Interviewer: The target is a Streptomyces glycosyltransferase family 4 protein, and the design is an 83-residue minibinder.

Target: MVTLNGSTVAKGADVLAQVADRMLETRFLMVRAAGHTPDGPLPPNVVVADRTDPRYVYAQTRVLLMPSTTESYGRAGVEAMLSGIPVLAAPLPGIREALGTAATYILREDTDRWVAELHRLSGPAAYGAASAGSRAHAEALDYAQNIREFEAMCRRLCSPTALTPRACHFR

Starting binder: PSAADQRRRDRLLDNIRKAYKAYMKLKLKIAKNGLEGDGDAQAELDALRQNAISAFKAAIAHYEKIGQTDKADFFKSILPELQ

Here is the predicted structure of the unmutated complex.
Amino acid sequence: MVTLNGSTVAKGADVLAQVADRMLETRFLMVRAAGHTPDGPLPPNVVVADRTDPRYVYAQTRVLLMPSTTESYGRAGVEAMLSGIPVLAAPLPGIREALGTAATYILREDTDRWVAELHRLSGPAAYGAASAGSRAHAEALDYAQNIREFEAMCRRLCSPTALTPRACHFR
Amino acid sequence: PSAADQRRRDRLLDNIRKAYKAYMKLKLKIAKNGLEGDGDAQAELDALRQNAISAFKAAIAHYEKIGQTDKADFFKSILPELQ
């Protein structure tokens, strides 16, 4: 399925609805916060699922959409890319910083471009190249983060006062 | 599939889009205005629901006729939501 991780306009529920309306033969997945009623009406080819099993979501996801209106670090995009999932995103600074050249950036209002790119990714060669690029990017980021976390742990063990708030510091 | 099959598919998909939108629009209006117990509103909603079901069934029959069983099965999976 083509997945949106969110159910609000800020996460791109409006973009998902417009794209899905153009692609009635394609199944779309909207992952919502528990109890949230999705913003706006949805076409019949959109499945709504509660955010209770992220492994189920990724197992059902062929392409991730990130048509957000708000800046956030693209952690959901990086997580999808670790599984080899191509990402189509709005060109927000925080998302661009996280996903770099591995994602395809599309203006939210450019519905024709979202539809065209999803059709392009239905081809095995195009999908394979995008999937490999996503995985390579995310693995490079994950390796760098693991090194930073290891260094931070080493600093805590060697210089505990540098890494902990004074209120948490035992004495 | 032929050009005629593709044009028929496009018409059938457009019929689904229109029928489903009309059904959902009225369903949301009924919920917003507390009209769940209104017999005339429920009868209108049922008519729109049956129209949406008919549009889905026509598309399913077309996909089966042209051998696109995976698409027929996809639309069949949506029908229970309309019950």
């Amino acid at each position: 399925m083509v997945t949106l991780n969110g159910s609000t306009v800020a996460k791109g529920a409006d973009v998902l609805a417009q794209v899905a309306d153009r692609m009635l033969e394609t199944r779309f997945l909207m992952v919502r916060a528990a109890g949230h009623t999705p913003d706006g009406p949805l076409p019949p080819n959109v499945v709504v699922a509660d955010r209770t099993d992220p492994r189920y979501v990724y197992a059902q996801t062929r392409v991730l959409l990130m048509p957000s209106t708000t800046e956030s670090y693209g952690r959901a995009g990086v997580e999808a890319m670790l599984s080899g999932i191509p990402v189509l995103a709005a060109p927000l600074p925080g998302i661009r910083e996280a996903l770099g050249t591995a994602a395809t950036y599309i203006l939210r209002e450019d519905t024709d471009r979202w539809v065209a790119e999803l059709h392009r990714l239905s081809g095995p060669a195009a999908y394979g190249a995008a999937s490999a690029g996503s995985r390579a990017h995310a693995e490079a980021l994950d390796y760098a983060q693991n090194i930073r976390e290891f260094e931070a742990m080493c600093r805590r063990l060697c210089s505990p006062t540098a890494l902990t708030p004074r209120a948490c510091h035992f004495r | 599939p032929s050009a005629a099959d593709q044009r028929r598919r496009d018409r059938l998909l457009d019929n689904i889009r229109k029928a489903y939108k009309a059904y959902m629009k009225l369903k949301l209006k009924i919920a917003k205005n507390g009209l769940e117990g209104d017999g005339d509103a429920q009868a209108e909603l049922d008519a729109l629901r049956q129209n949406a079901i008919s549009a889905f069934k026509a598309a399913i029959a077309h996909y089966e006729k042209i051998g696109q069983t995976d698409k027929a099965d996809f639309f069949k999976s949506i029908l229970p939501e309309l019950q």

Where is the site?

Designer: It spans the target's helical Asp21 and Arg22 and the loop stretches Leu24 to Arg27 and Pro41 to Asn45. All structures and binding outcomes here are predictions, with no measurements behind them.

Interviewer: How does the binder take Arg9Asn/Ile16Val/Arg17Lys/Ile78Trp?

Designer: Arg9 and Arg17 form salt bridges with target Glu25 and Asp21, respectively. Ile16 and Arg17 touch target Leu24, and Ile78 meets Pro44. Predicted affinity decreases sharply, and no reliable pose emerges. Disturbed charge pairing may contribute, but no swap is isolated.

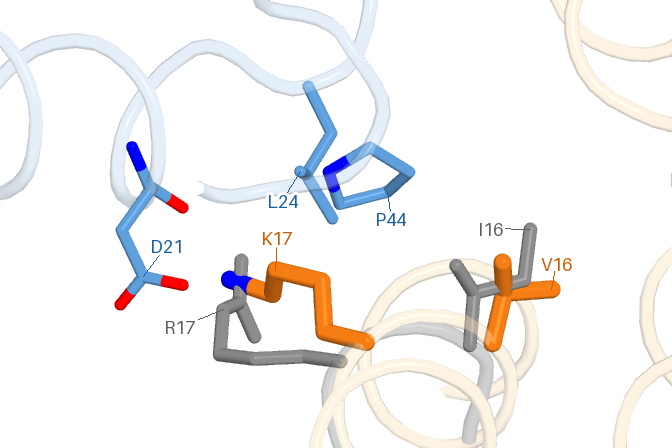
Arg17Lys/Ile16Val overlaid on the earlier pose, with old side chains gray, new ones orange, and target Asp21, Leu24 and Pro44 blue. These views use one predicted model apiece and draw its polar contacts as dashes; the text counts only contacts that most of the models share.

Interviewer: What about Tyr20Trp/Leu28Ile/Ala52Val/Phe74Tyr, again from the start?

Designer: Tyr20 rests on target Pro43 and Pro44, Leu28 on Pro41, and Phe74 on Glu25 through Arg27 and Asn45. Ala52 has no steady contact. Computed binding goes up, making this the incumbent, the base for further swaps.

Trp20 keeps the proline contacts and hydrogen-bonds to the target's Leu42 backbone, while Tyr74 bonds to the backbone of Leu24 and Thr26. Ile28 still meets Pro41, and Val52 stays off the interface. Binder Glu81 gains a salt bridge to target Arg27 as Arg17 loses its own. Rings that both pack and bond plausibly suit exposed loop backbone, though the credit is shared.

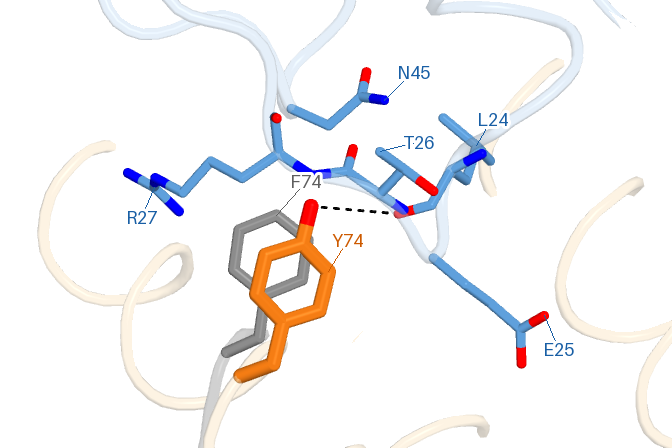
Phe74Tyr beside target Leu24, Glu25, Thr26, Arg27 and Asn45.

Interviewer: What comes of Arg17His/Phe56Tyr/Phe75Ile/Glu81Asp?

Designer: Arg17 bonds to the target's Asp21 backbone, Phe56 touches Pro44, Phe75 covers Leu24 and Glu25, and Glu81 pairs with Arg27. The variant scores far below the incumbent and has no dependable placement. The shorter side chains may fail to reach their partners.

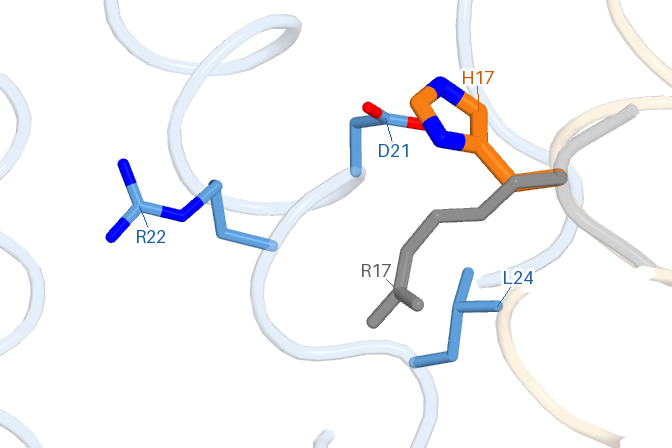
Arg17His on the earlier pose, near target Asp21, Arg22 and Leu24.

Interviewer: And Phe56Met/Ser77Gln?

Designer: Phe56, in the second helix, lies against target Pro44, while Ser77, in the third, grazes Arg27. Predicted affinity is much lower, with the pose uncertain. Aromatic faces stack well on proline, which flexible methionine may not reproduce.

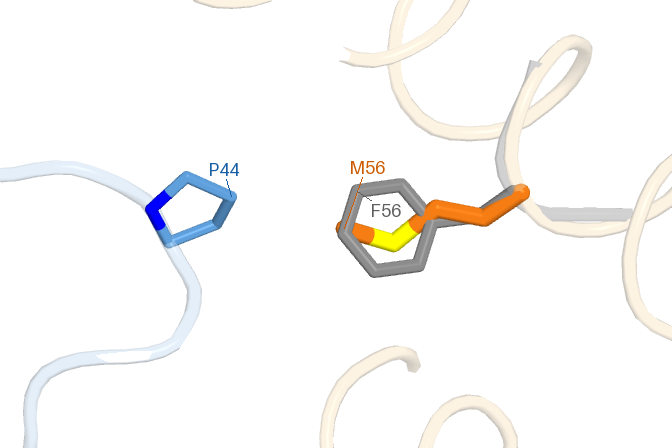
Phe56Met on the earlier pose, beside target Pro44.

Interviewer: How does Ile28Leu/Phe56Met compare?

Designer: Ile28 contacts target Pro41, and Phe56 contacts Pro44. Computed binding goes down steeply, leaving no trustworthy pose. Leu28 is compatible with the starting interface, so suspicion falls on the recurring Phe56Met, though neither trial tests it alone.

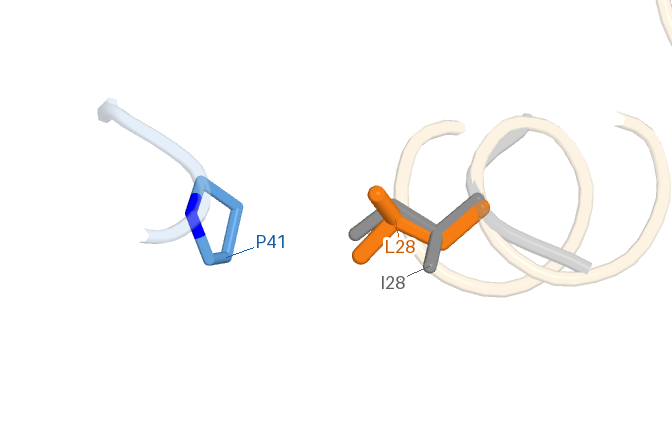
Ile28Leu on the earlier pose, beside target Pro41.

Interviewer: What does Lys71Leu do?

Designer: Lys71, in the third helix, lies against target Glu25 and forms a salt bridge with it. Predicted affinity increases, and this becomes the incumbent. Leu71 retains the packing without the charge, and the bridge from binder Glu81 to target Arg27 also disappears. Binder Arg9 and Tyr63 already offer Glu25 polar partners, so leucine may cover its carbon stem without the cost of stripping water from lysine.

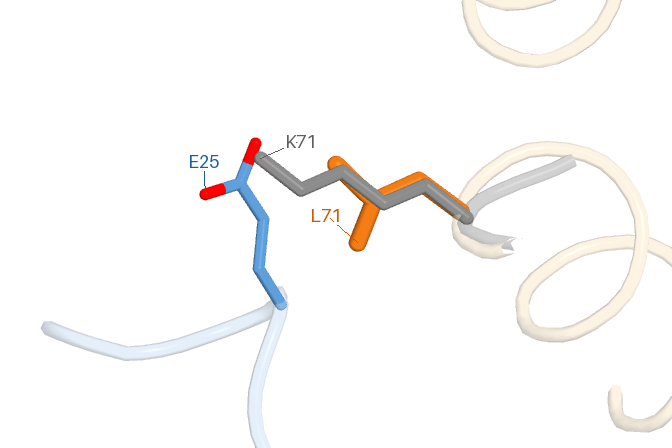
Lys71Leu beside target Glu25.

Interviewer: Where does Arg17Tyr/Trp20Asp/Lys21Ser/Ser77Tyr land?

Designer: Arg17 and Trp20 bond to the target backbone at Asp21 and Leu42. In this incumbent, Lys21 pairs with target Asp21, and Ser77 bonds to Arg27. The variant scores far below it, with no clear docking. Stripping both polar partners and proline cover from the first helix is a likely cause.

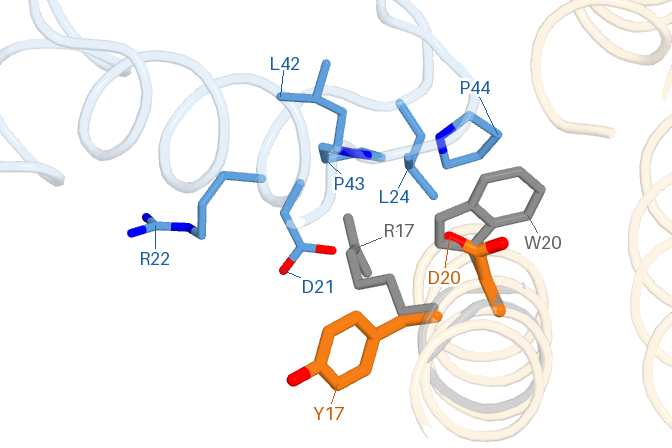
Arg17Tyr/Trp20Asp on the earlier pose, near target Asp21, Leu24, Leu42, Pro43 and Pro44.

Interviewer: What happens with Leu71Lys/Phe75Ile?

Designer: Both old residues touch target Glu25, and Phe75 also meets Leu24. Predicted affinity decreases greatly, and the pose is unresolved. Undoing the leucine gain probably costs something, but earlier designs dock with Lys71, which suggests that losing the ring matters too.

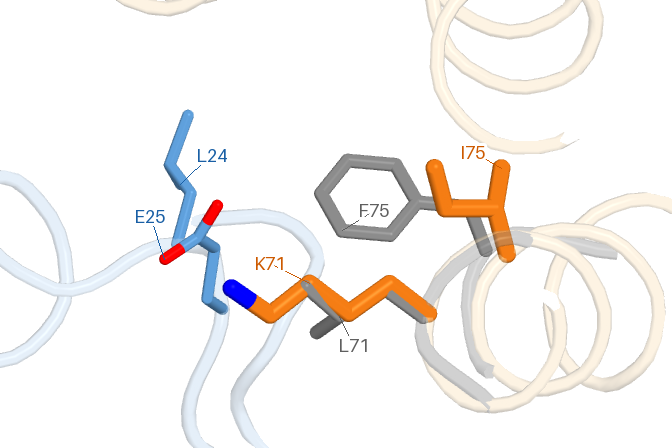
Leu71Lys/Phe75Ile on the earlier pose, by target Leu24 and Glu25.

Interviewer: And Leu13Glu/Arg17Thr/Trp20Leu/Phe75Tyr?

Designer: Leu13, Arg17 and Phe75 surround target Leu24, while Trp20 covers Pro43 and Pro44. Computed binding goes far down, without a credible pose. Among several possible causes, Glu13 would put negative charge beside the target's greasy Leu24 and acidic Glu25.

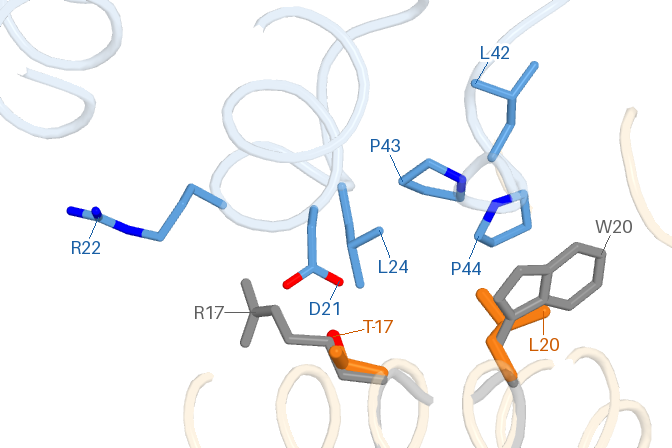
Trp20Leu/Arg17Thr on the earlier pose, near target Asp21, Leu24, Leu42, Pro43 and Pro44.

Interviewer: How about Ile16Met/Ile28Val?

Designer: These first-helix isoleucines touch target Leu24 and Pro41, respectively. Predicted affinity is much lower. Met16 still meets Leu24, but Val28 only brushes Pro41. Binder Ile78 gains contact with target Pro44, yet Leu13 and Arg17 leave Leu24, and Tyr74 loses its bond to Thr26. The altered shapes seem to shift the fit across the interface.

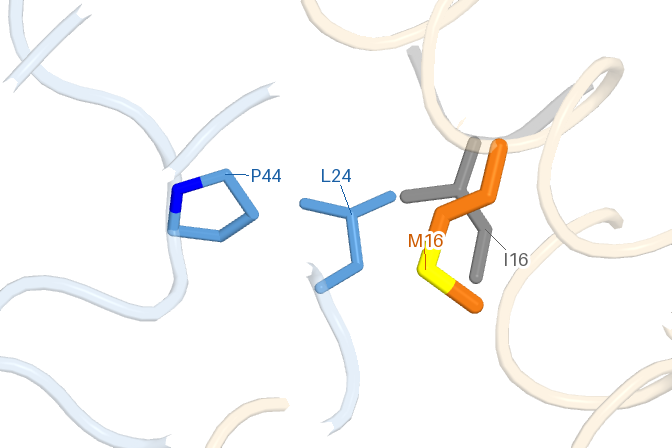
Ile16Met with target Leu24 and Pro44.

Interviewer: What is the effect of Ala47Ser?

Designer: Ala47, in the second helix, has no lasting target contact. Computed binding is essentially unchanged, so the incumbent stays. Serine finds no steady partner either, which is probably why.

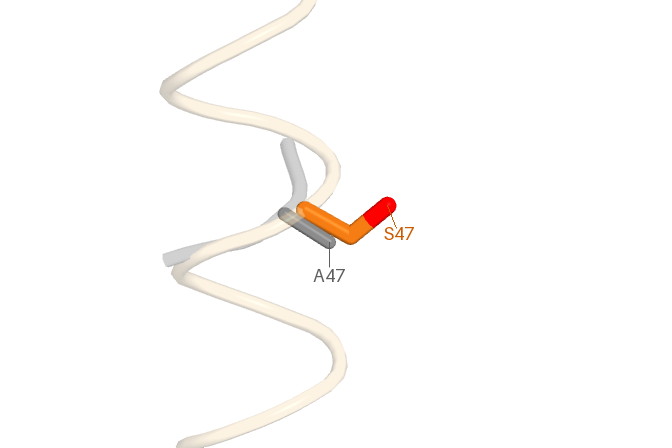
Ala47Ser, with no target residue close enough to draw.

Interviewer: And Ile78Val?

Designer: Ile78, in the third helix, skims target Pro44 and Asn45. This scores below the incumbent. Val78 grazes only Pro44, and binder Tyr74 loses its Glu25 packing and Thr26 bond. Isoleucine's extra carbon may help seat that neighbouring ring.

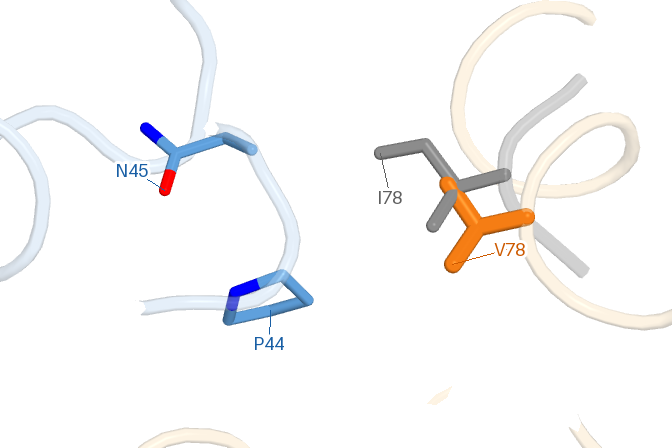
Ile78Val near target Pro44 and Asn45.

Interviewer: What does Arg17Met show?

Designer: Arg17 lies along target Asp21 and Leu24, bonding to the Asp21 backbone. Predicted affinity decreases sharply with this swap alone, and no firm pose remains. Methionine can pack but cannot donate that hydrogen bond, so arginine's polar tip likely matters. The earlier replacements, lysine included, fit a need for its reach and shape as well.

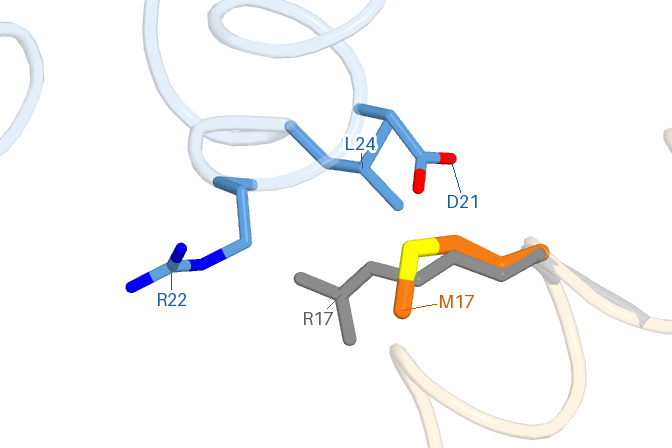
Arg17Met on the earlier pose, near target Asp21, Arg22 and Leu24.

Interviewer: How does Arg9Tyr/Lys21Arg fare?

Designer: Arg9 forms a salt bridge with target Glu25, as Lys21 does with target Asp21. Computed binding goes down heavily, and the placement is unreliable. Arg21 preserves a positive charge whereas Tyr9 removes one, making Tyr9 the likelier, though unproven, cause.

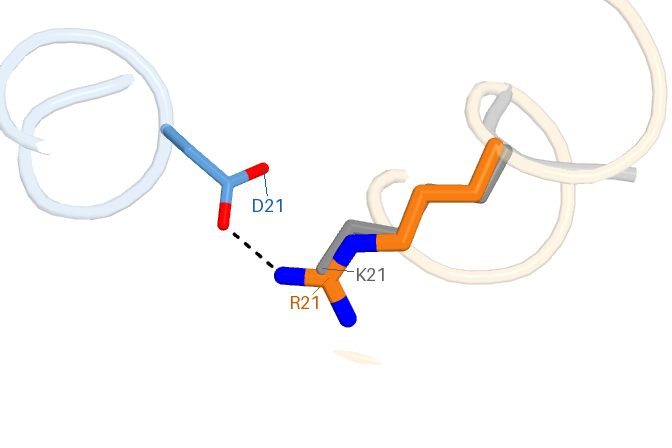
Lys21Arg beside target Asp21.

Interviewer: What about Leu71Ile/Phe75Val?

Designer: Leu71 sits against target Glu25, and Phe75 against Leu24 and Glu25. The pair scores far below the incumbent, with no settled pose. Both replacements branch near the backbone, which helices tend to disfavor, and valine may leave a gap in place of the ring.

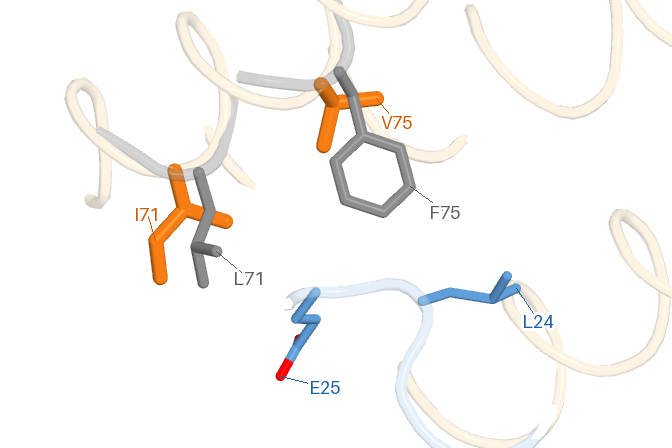
Leu71Ile/Phe75Val on the earlier pose, by target Leu24 and Glu25.

Interviewer: And Arg9Glu/Tyr63Trp/Leu71Met/Ser77Tyr?

Designer: Arg9, Tyr63 and Leu71 hold target Glu25 by salt bridge, hydrogen bond and packing, while Ser77 bonds to Arg27. Predicted affinity is far lower, and new contacts cannot be trusted. Glu9 probably repels Glu25, and tryptophan lacks tyrosine's bonding hydroxyl.

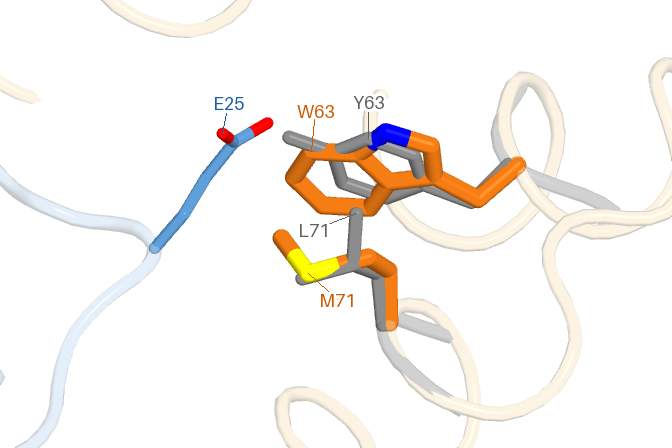
Leu71Met/Tyr63Trp on the earlier pose, around target Glu25.

Interviewer: What follows from Lys21Leu/Met24Arg?

Designer: Binder Lys21 pairs with target Asp21, and binder Met24 lightly touches Pro41. Computed binding goes down. Arg24 packs against Pro41 and bonds to its backbone, but Leu21 hardly reaches Asp21. Binder Arg17 trades its backbone bond for a salt bridge to Asp21 and gains target Arg22, while Trp20 adds packing against Leu42. Both Leu13 and Arg17 lose target Leu24. The losses around Asp21 and Leu24 apparently outweigh the additions.

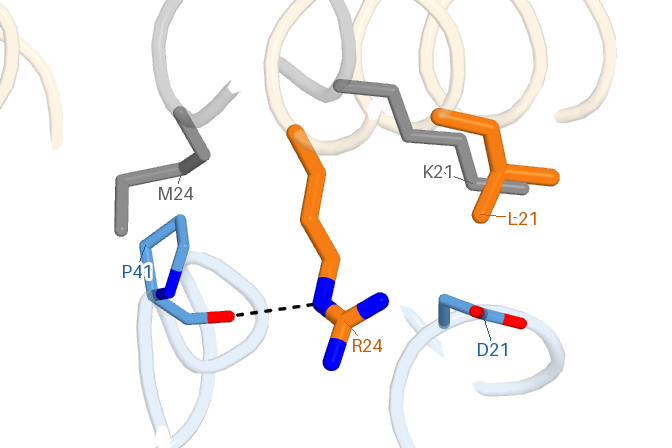
Met24Arg/Lys21Leu with target Asp21 and Pro41.

Interviewer: How does Leu26Lys/Pro80Ala do?

Designer: Neither binder residue steadily contacts the target. Predicted affinity is higher, and both swaps are kept. The new residues also stay off the interface, and Tyr74 loses its bond to target Thr26, so contacts do not explain the gain. Removing proline might steady the third helix, or lysine might suit the first helix's surface.

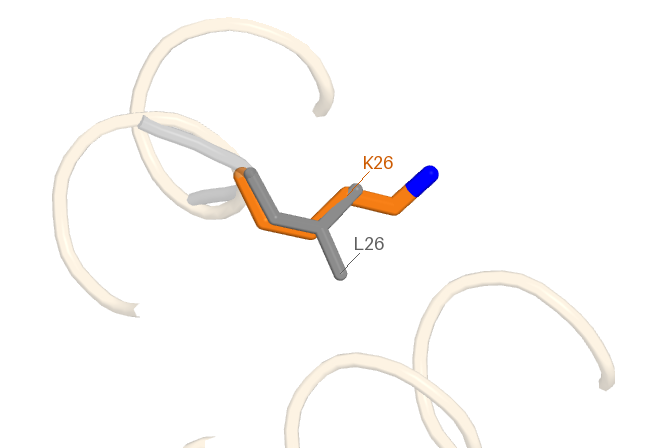
Leu26Lys, with no target residue near enough to show.

Interviewer: Which design is best overall?

Designer: That one, which carries Tyr20Trp/Leu26Lys/Leu28Ile/Ala52Val/Lys71Leu/Phe74Tyr/Pro80Ala. Its predicted affinity is far higher than the start's, and its interface is modelled with confidence.

Final binder: PSAADQRRRDRLLDNIRKAWKAYMKKKIKIAKNGLEGDGDAQAELDALRQNVISAFKAAIAHYEKIGQTDLADYFKSILAELQ

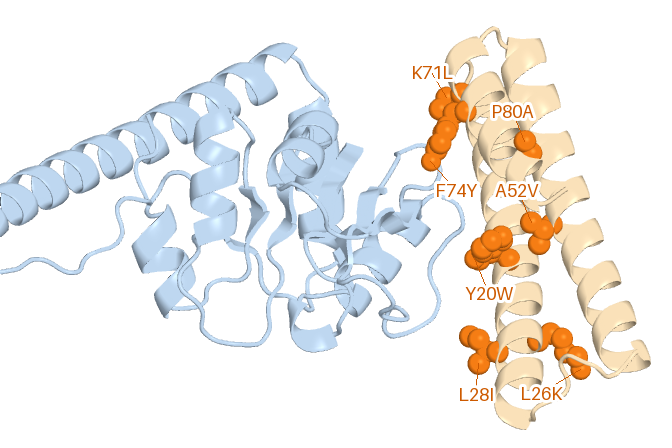
The final complex, with the target pale blue, the binder pale orange and side chains changed from the start as orange spheres.

Interviewer: What does this target want from a binder?

Designer: The predictions favor a hydrophobic cradle of Leu13, Ile16 and Phe75 around target Leu24, with Arg17 bonding to the backbone of target Asp21 and Lys21 pairing with its charge. Around target Glu25, they favor positive Arg9, hydrogen-bonding Tyr63 and nonpolar Leu71. The target's proline-rich loop is best served by aromatic Trp20 and Phe56, with binder Met24 and Ile28 against Pro41. Binder Tyr74 rests on target Arg27.

They disfavor replacing Arg17 or shortening Ile78. Less certainly, since those swaps come in groups, they also disfavor removing Arg9's charge, giving up the rings at positions 20, 56 and 75, or adding contacts elsewhere at the expense of packing around target Leu24.